# Fitting an antibody to a helical surface of a Tox-REase-3 protein

A surface that mixes opposite charges with exposed hydrocarbon poses a difficult chemical problem: a binder must cover the nonpolar groups while compensating any charged group it strips of water. The site considered here, on a Tox-REase-3 domain-containing protein from Gammaproteobacteria, is such a surface. All structures and binding effects described below are computed predictions, and none is an experimental measurement.

Target sequence: MPKSGKEHGEVGKQYEVDVREKTGGQSEIIDDKEIDSVTDEALIQAKDSNSAIYKPQNFLNKKTRNQIKNTIKMAAERNKHAEFWFKKEPHPDILQYIEEKGGKVIVWSKE

Starting antibody Fv: VH: EVKLVESGGDLVKPGGSLKLSCAASGFTFSSYYMSWVRQTPDKRLEWVATINSRGGIKYYPDSVKGRFTISRDNAKNTLYLQIDSLKSEDTAIYFCARTVTGPYFDYWGQGTSVTVSS VL: DIVMTQSPATLSVTPGDRVSLSCRASQTVEAFLHWYQQKSHESPRLLIKFDDTLESGIPSRFSGSGSGSDFTLSINSVEPEDVGVYYCQNRNGNRMTFGGGTKLEIK

Co-folded model of the target and the binder:
């Protein structure tokens, strides 16, 4: 049975919960865009995706690029950092993309 | 300041060989991928080789594969390009360029000129 | 390999003009489109990386836009020092390809 977008989304949701617990933030919707954890210091998006490891051009599709740029813009407007948390080390091209757009990459997993 | 200085360009005959060098300074050379990019007389740019930071992985386009060999000496902060079986279409200015595992060339040397003529 | 097609081949303008330089990829390209400027007798210089991110030290009159297979470099008010050739460049897998260039001239 092929992997569905529903299954992919559900896997990503647990990592979002883990990151909120780790960072002490809350999920918020800002300008109709979901931010996975908002803290005093950061707007945080959590990513648990195989394409972030193996298929960087697939990961960096239009939706993901817009999310990254919008999160960075919103964070800068609020004098906060934009942080992108990955469960596993992402492909170097993704690291380079996020850093050059002004975001921070954090690699962390619960265990 | 990042500095890349190429040398070794010359006038050579078809079928000959040439070794180009690029002296790097102003950055931690061993942390960066390095590339050679050439510019032909019609001003077109062509990527011809990339080597990873440790020197174990090398990439080439099909047009030069088997004839060009990129190498590096991290102890000497020097990048090399060995060009064998030279053809007239290899006539170009050869630039040394820095890449950070990333998809672009952020610093370029001044270039060294290779002319292949009978 | 991806073919990068730039147009026009030559663009003649007056200082102060707003100009746009086109780069089209032979297939959809996500995020890995970069722009370079080469002035006469100089090495190429990185202008724009990842479609639209301006390299440090590059004047703000330069901007990049586009997505998919169609990309644009814009100069909102051309200055005489902008004369040169502009190249787009893509990375796909471990291969890198350049467009053929657009020559920018001042009338």
């Amino acid at each position: 049975m092929p992997k569905s977008g529903k299954e992919h989304g559900e896997v990503g949701k647990q990592y979002e919960v883990d990151v909120r617990e780790k960072t002490g933030g809350q999920s918020e919707i800002i300008d109709d865009k979901e931010i996975d954890s908002v803290t005093d210091e950061a707007l945080i998006q959590a990513k648990d995706s195989n394409s972030a490891i193996y298929k960087p051009q697939n990961f960096l599709n239009k939706k993901t690029r817009n999310q990254i740029k919008n999160t960075i813009k919103m964070a800068a407007e609020r004098n906060k950092h934009a942080e992108f948390w990955f469960k596993k080390e992402p492909h170097p091209d993704i690291l380079q993309y996020i850093e050059e757009k002004g975001g921070k990459v954090i690699v962390w997993s619960k265990e | 300041e990042v500095k890349l200085v190429e040398s070794g360009g010359d006038l050579v005959k078809p079928g000959g060989s040439l070794k180009l060098s690029c002296a790097a300074s102003g950055f931690t050379f061993s942390s960066y991928y390095m590339s050679w990019v050439r510019q032909t007389p019609d001003k077109r740019l062509e990527w011809v080789a990339t080597i990873n930071s440790r020197g174990g992985i090398k990439y080439y386009p099909d047009s030069v594969k088997g004839r060009f060999t990129i190498s590096r000496d991290n102890a000497k902060n020097t990048l090399y390009l060995q060009i064998d079986s030279l053809k007239s279409e290899d006539t170009a200015i050869y630039f040394c360029a820095r890449t950070v595992t990333g998809p672009y060339f952020d610093y370029w040397g001044q270039g060294t000129s290779v002319t292949v003529s009978s | 390999d991806i073919v990068m097609t730039q147009s026009p081949a030559t663009l003649s303008v007056t200082p102060g003009d707003r100009v746009s330089l086109s780069c089209r990829a032979s297939q959809t390209v996500e995020a890995f489109l970069h722009w370079y400027q080469q002035k006469s007798h100089e090495s190429p210089r990185l202008l724009i990386k990842f479609d639209d991110t301006l390299e440090s030290g590059i004047p703000s009159r330069f901007s990049g836009s586009g997505s998919g297979s169609d990309f644009t470099l814009s100069i909102n008010s051309v200055e005489p020092e902008d004369v040169g050739v502009y190249y787009c460049q893509n990375r796909n897998g471990n291969r890198m390809t350049f467009g053929g260039g657009t020559k920018l001239e001042i009338k």

Residues are numbered sequentially along each chain, not by an antibody convention. On the target, Q57, R65, K69, D93, Q96, Y97, E100 and K101 lie in helices, and L60 lies in a loop. Each candidate is made from, and compared with, the best design so far, called the parent sequence.

## The light-chain loops and the target's basic residues

The first candidate combines light-chain D51->P and D52->I in CDR-L2 with N92->T in CDR-L3. D52 forms salt bridges with target K69 and K101, while D51 grazes target R65 and N92 grazes target Q57. Should these edits be adopted, the target is predicted to be held more weakly, so the parent sequence stands. No reliable binding geometry emerges. Losing an acid between two lysines is a plausible cause, though proline may also distort the loop.

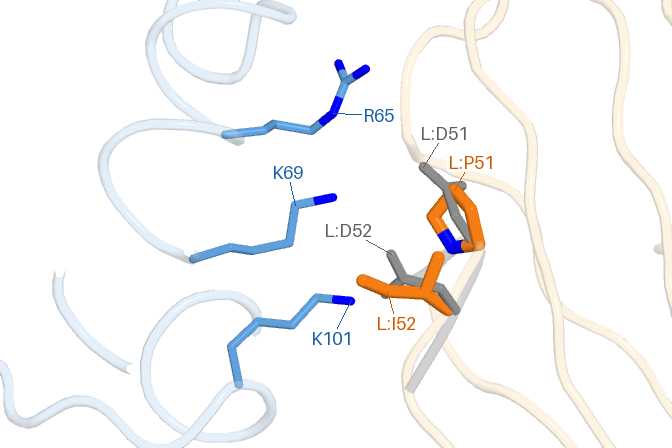
Light-chain D52->I and D51->P are overlaid on the parent pose near target R65, K69 and K101, with old side chains gray, new ones orange and target residues blue. Each close-up shows one of several predicted models, with close polar atoms joined by dashes; the description keeps to bonds found in a majority of the models.

Light-chain E30->D and A31->P alter CDR-L1, where E30 pairs with target R65 and A31 rests against target L60 and Y97. The predicted outcome is a more stable complex, and both edits are carried forward. D30 keeps the salt bridge, P31 keeps the alanine's partners, and both now lie against R65. D30 and light-chain T28 also gain backbone hydrogen bonds to target Q57. The shorter acid and rigid proline may together settle the loop closer to the target.

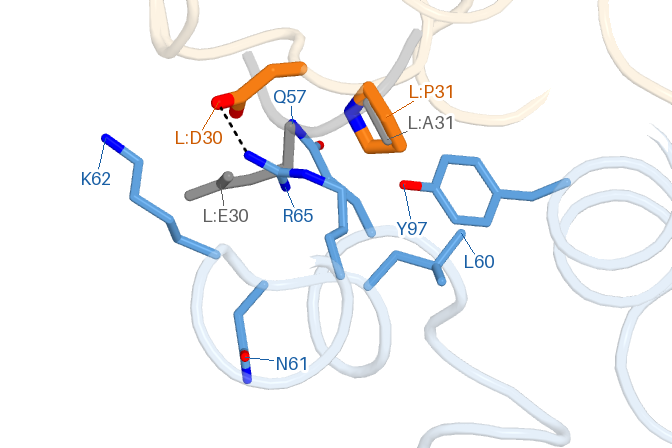
Light-chain E30->D and A31->P appear with target Q57, L60, R65 and Y97.

## CDR-H3 and the neighbouring light-chain surface

Heavy-chain P103->L and Y104->F, in CDR-H3, accompany light-chain V29->I. P103 brushes target D93, Y104 hydrogen-bonds to target Q96 and E100, and V29 just reaches target Q57. The change is predicted to help binding, and all three edits enter the parent sequence. L103 lies against D93 and Q96, F104 retains only a light touch on E100, and I29 remains marginal. The leucine's added coverage may outweigh the lost hydrogen bonds, but its contribution is not isolated.

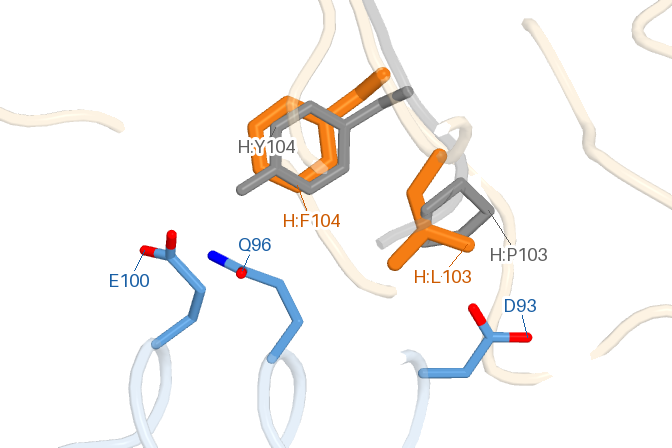
Heavy-chain Y104->F and P103->L appear with target D93, Q96 and E100.

Another candidate joins heavy-chain T101->V to light-chain F32->L and F50->G. T101 contacts target P92, and F32 covers target Q57, L60 and D93. F50 spans target Q96, Y97 and E100, with a backbone hydrogen bond to target K101. Given these edits, the model would expect greatly diminished binding, and they are discarded. The antibody cannot be placed with confidence, probably because removing both rings takes away much of its contact surface.

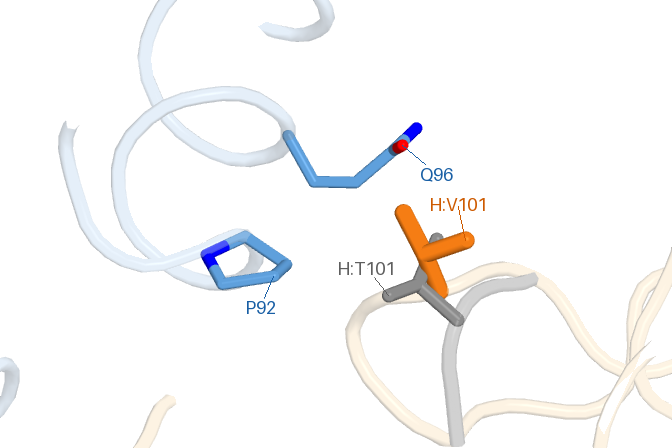
Heavy-chain T101->V is overlaid on the parent pose beside target P92 and Q96.

Light-chain D51->E lengthens a CDR-L2 acid that has no persistent target contact in the parent sequence. Should it be adopted, the target is predicted to be held far more tightly, and the edit is kept. E51 only grazes target R65. Longer reach toward that positive charge may help, but so slight a contact does not explain so large a gain.

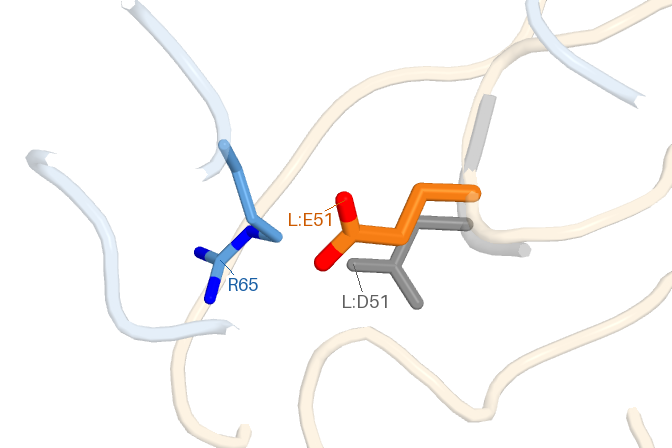
Light-chain D51->E appears with target R65.

Heavy-chain L103->M comes with light-chain D30->A and F32->N. L103 rests on target D93 and Q96, D30 engages target Q57 and R65, and F32 covers target Q57, L60 and D93. The computed outcome is a strongly destabilized complex, and the parent sequence stays. M103 loses steady contact, A30 merely brushes L60 and R65, and N32 scarcely reaches Q57. A new hydrogen bond from heavy-chain T101 to target Q96 apparently cannot repay the lost packing and salt bridge.

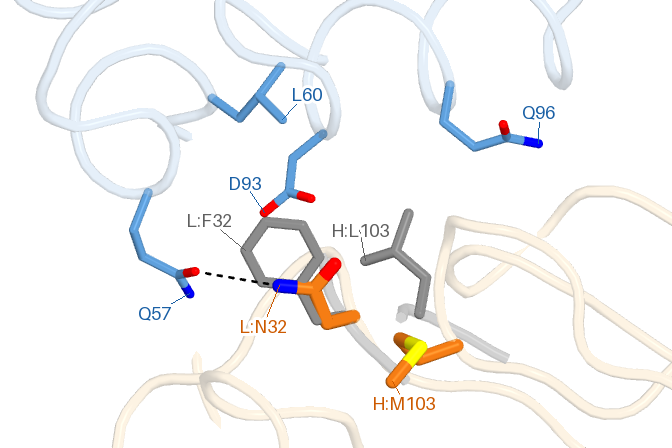
Light-chain F32->N and heavy-chain L103->M appear with target Q57, L60, D93 and Q96.

## Around target R65, E100 and K101

Light-chain D30->T and K49->Q neutralize two charges: D30 pairs with target R65, and the framework residue K49 with target E100. The change is predicted to hurt binding severely and is dropped. No dependable pose results. Threonine and glutamine can form hydrogen bonds but not ion pairs, which suggests that at least one of these salt bridges matters.

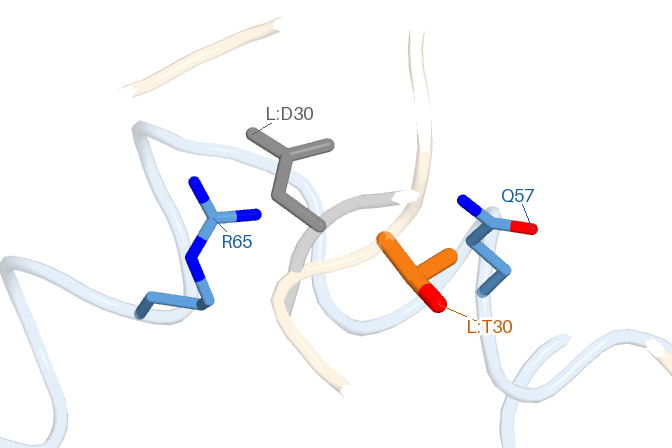
Light-chain D30->T is overlaid on the parent pose beside target Q57 and R65.

Light-chain F50->M, D52->K and T53->K rework CDR-L2. F50 lies across target Q96, Y97 and E100, D52 bridges target K69 and K101, and T53 hydrogen-bonds to that same K101. Given these edits, the model would expect much diminished binding, so none is kept. The geometry is uncertain, but lysines facing lysines probably repel, and methionine lacks the ring's flat face.

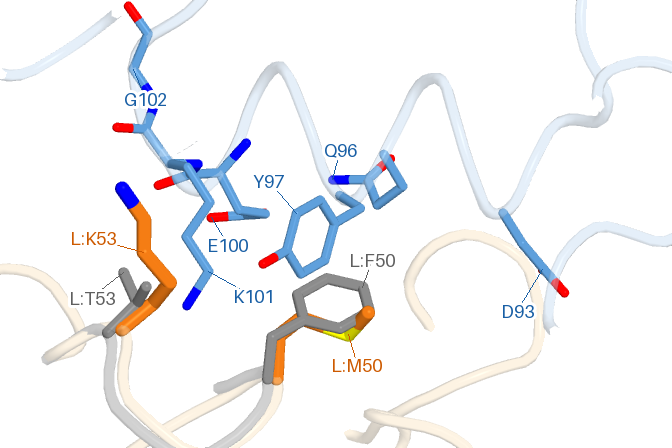
Light-chain F50->M and T53->K are overlaid on the parent pose near target Q96, Y97, E100 and K101.

Heavy-chain F104->W and light-chain K49->R enlarge two neighbours of target E100. In the current parent sequence both lie against it, and K49 supplies a salt bridge. Should the pair be adopted, the target is expected to be held far more weakly, so it is set aside. R49 preserves the bridge and W104 reaches target Q96 as well as E100. However, heavy-chain V100 loses its contact with target Q96, and heavy-chain L103 leaves target D93 and Q96. The added bulk may displace CDR-H3 even though each new residue finds a partner.

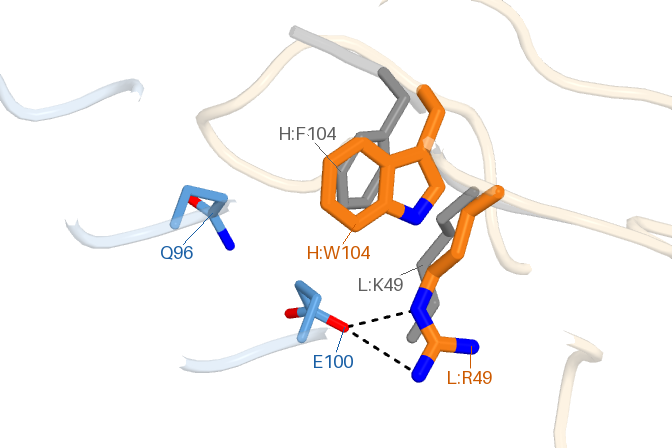
Light-chain K49->R and heavy-chain F104->W appear with target Q96 and E100.

Heavy-chain V100->T and light-chain P31->E introduce polar groups where V100 meets target Q96 and P31 meets target L60, R65 and Y97. The predicted outcome is a much less stable complex, and neither edit is retained. No convincing arrangement is found. Although glutamate might pair with R65, its charge probably sits poorly against leucine and tyrosine, and the proline's rigidity is lost. The threonine may contribute too.

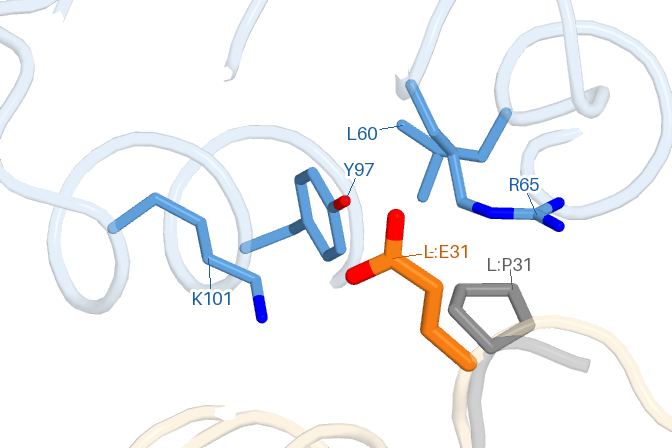
Light-chain P31->E is overlaid on the parent pose near target L60, R65, Y97 and K101.

## CDR-L3 and the light-chain aromatic residues

Light-chain G93->N adds a side chain at a CDR-L3 position without lasting target contact. The change is predicted to be roughly neutral for binding, and the parent sequence keeps glycine. The asparagine finds no steady partner either, which likely explains the indifference.

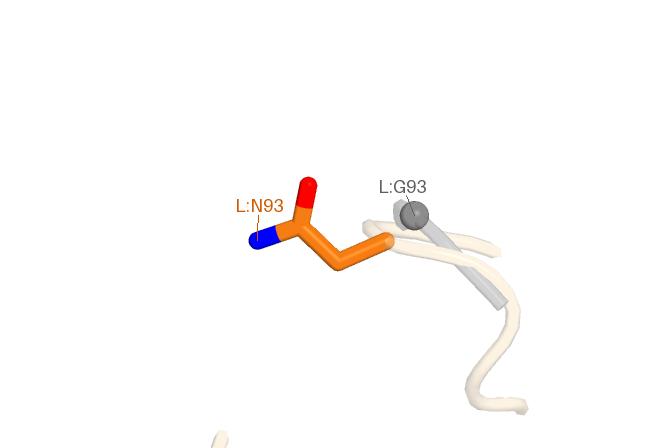
Light-chain G93->N is shown with no target residue near enough to draw.

Light-chain F32->H exchanges the ring lying on target Q57, L60 and D93 for a smaller, more polar one. Given this edit, the model would expect sharply diminished binding, so phenylalanine stays. H32 makes no stable contact, and heavy-chain L103 also loses target D93. This single edit suggests that aromaticity alone is insufficient, and that a hydrophobic ring here supports neighbouring contacts.

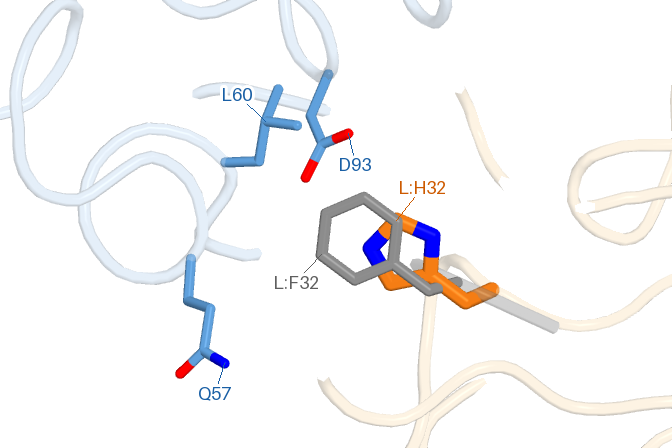
Light-chain F32->H appears with target Q57, L60 and D93.

Light-chain I29->V and F50->K affect a glancing contact with target Q57 and a broad one with target Q96, Y97 and E100, respectively. Should they be adopted, the target is predicted to be held far more weakly, and both are rejected. The model settles on no trustworthy pose. Since earlier parent sequences accommodate V29, suspicion falls mainly on replacing the ring with a flexible cation near target K101.

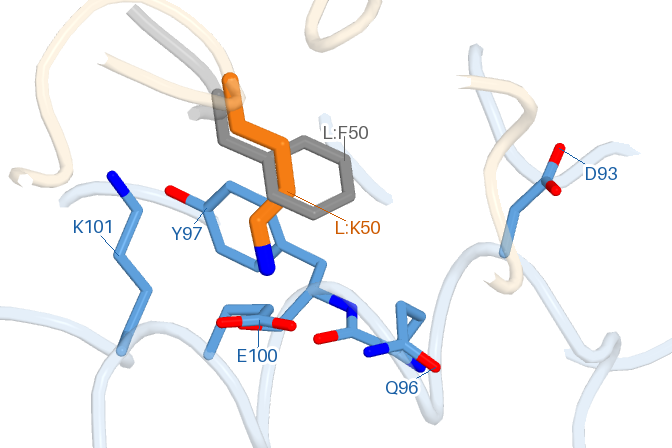
Light-chain F50->K is overlaid on the parent pose near target Q96, Y97, E100 and K101.

Light-chain R91->H replaces the CDR-L3 arginine that forms a salt bridge with target D93. The computed outcome is a greatly destabilized complex, so arginine remains. H91 still hydrogen-bonds to D93, but histidine is shorter and mostly uncharged at neutral pH. This acid appears to favor a fully charged partner.

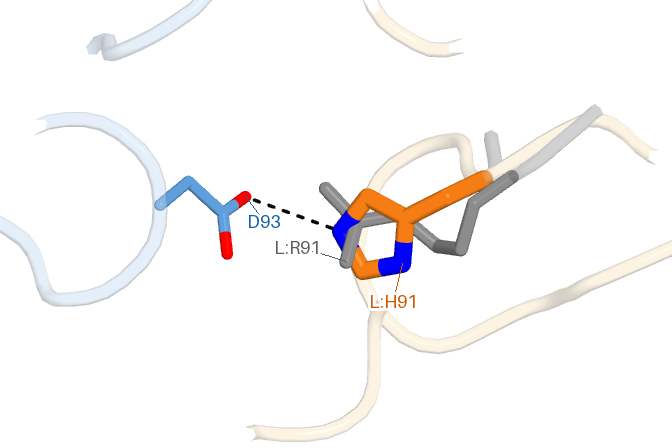
Light-chain R91->H appears with target D93.

## The base of CDR-H3 and the surrounding loops

Heavy-chain F104->P is combined with light-chain T53->S and N92->E. F104 rests on target E100, T53 hydrogen-bonds to target K101, and N92 skims target Q57. The change is predicted to hurt binding greatly and is not carried forward. P104 only brushes target Q96, while E92 stays peripheral. S53 keeps its bond and adds one to the E100 backbone, and heavy-chain T101 gains hydrogen bonds to target D93 and Q96. These additions seemingly fail to offset lost ring packing or an altered loop shape.

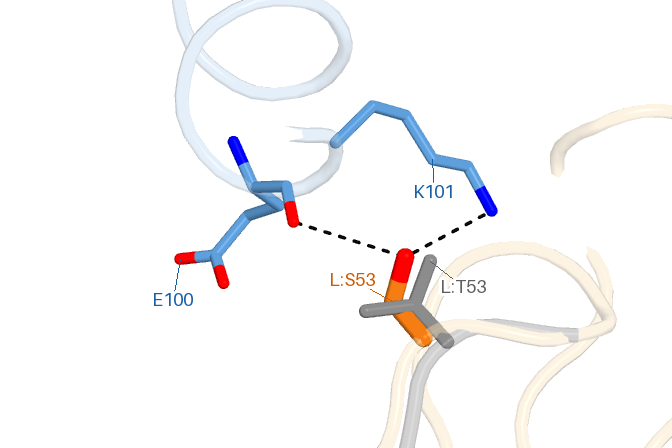
Light-chain T53->S appears with target E100 and K101.

Heavy-chain F104->N and light-chain K49->L replace the ring and the cation that meet target E100. Given this pair, the model would expect greatly diminished binding, and the parent sequence is retained. L49 touches E100 without a salt bridge, while N104 and the backbone of heavy-chain G102 hydrogen-bond to target Q96. Heavy-chain L103 loses target D93 and Q96, and light-chain F32 loses target L60. Again, new hydrogen bonds appear to be poor compensation.

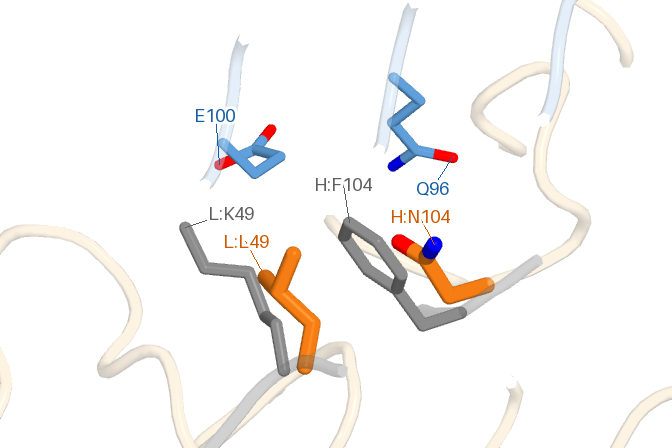
Light-chain K49->L and heavy-chain F104->N appear with target Q96 and E100.

Heavy-chain T99->S and F105->H flank the contacting stretch of CDR-H3, and neither original residue steadily touches the target. Should they be adopted, the target is predicted to be held more tightly, and both join the parent sequence. The new residues make no steady contact either, so contacts leave the gain unexplained. An indirect effect on loop shape is possible.

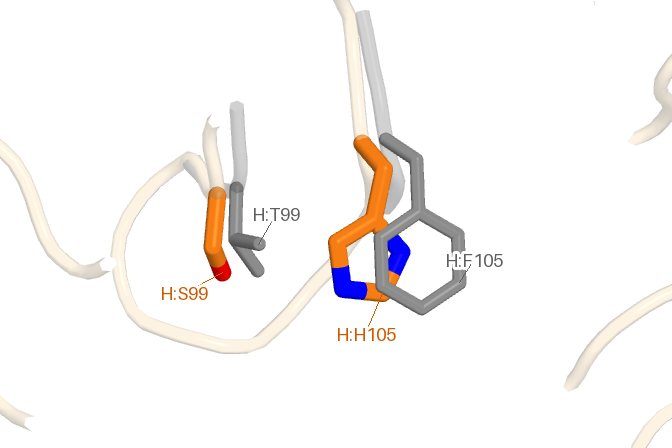
Heavy-chain T99->S and F105->H are shown with no target residue near enough to draw.

Light-chain I29->H and D52->Q alter a residue that grazes target Q57 and the acid that bridges target K69 and K101. The predicted outcome is a far less stable complex, and the edits are discarded. No reliable pose is obtained. Lost charge pairing is a likely reason, consistent with the isoleucine and lysine candidates at position 52, although none changes that position alone.

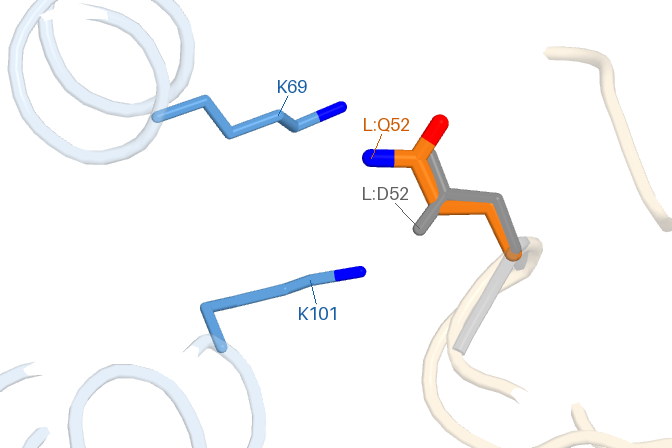
Light-chain D52->Q is overlaid on the parent pose beside target K69 and K101.

## The interface as a whole

The best design carries heavy-chain T99->S, P103->L, Y104->F and F105->H, with light-chain V29->I, E30->D, A31->P and D51->E. It is predicted to bind far better than the starting antibody, and its interface is modelled with confidence.

Its sequence is: VH: EVKLVESGGDLVKPGGSLKLSCAASGFTFSSYYMSWVRQTPDKRLEWVATINSRGGIKYYPDSVKGRFTISRDNAKNTLYLQIDSLKSEDTAIYFCARSVTGLFHDYWGQGTSVTVSS VL: DIVMTQSPATLSVTPGDRVSLSCRASQTIDPFLHWYQQKSHESPRLLIKFEDTLESGIPSRFSGSGSGSDFTLSINSVEPEDVGVYYCQNRNGNRMTFGGGTKLEIK

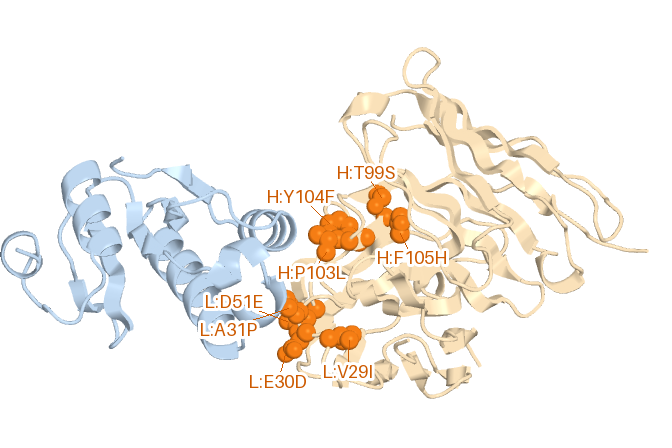
The whole final complex shows the target in pale blue and the binder in pale orange, with side chains that differ from the start as orange spheres.

The predictions favor a nonpolar centre bordered by complementary charges. Light-chain P31, F32 and F50 cover the region around target L60 and Y97, while heavy-chain V100, L103 and F104 lie along target D93, Q96 and E100. Around them, the light chain is best served by acids at 30 and 52, facing target R65, K69 and K101, and by K49 and R91, facing target E100 and D93. Light-chain T28 and D30 add backbone hydrogen bonds to target Q57, and light-chain T53 bonds to target K101. Single edits support light-chain F32, E51 and R91 most directly, whereas the other preferences rest on combined edits or modelled contacts.

The predictions disfavor neutralizing or reversing the paired charges, making the central residues smaller or more polar, and crowding target E100 with larger side chains. They also argue against gaining hydrogen bonds at the expense of close nonpolar packing.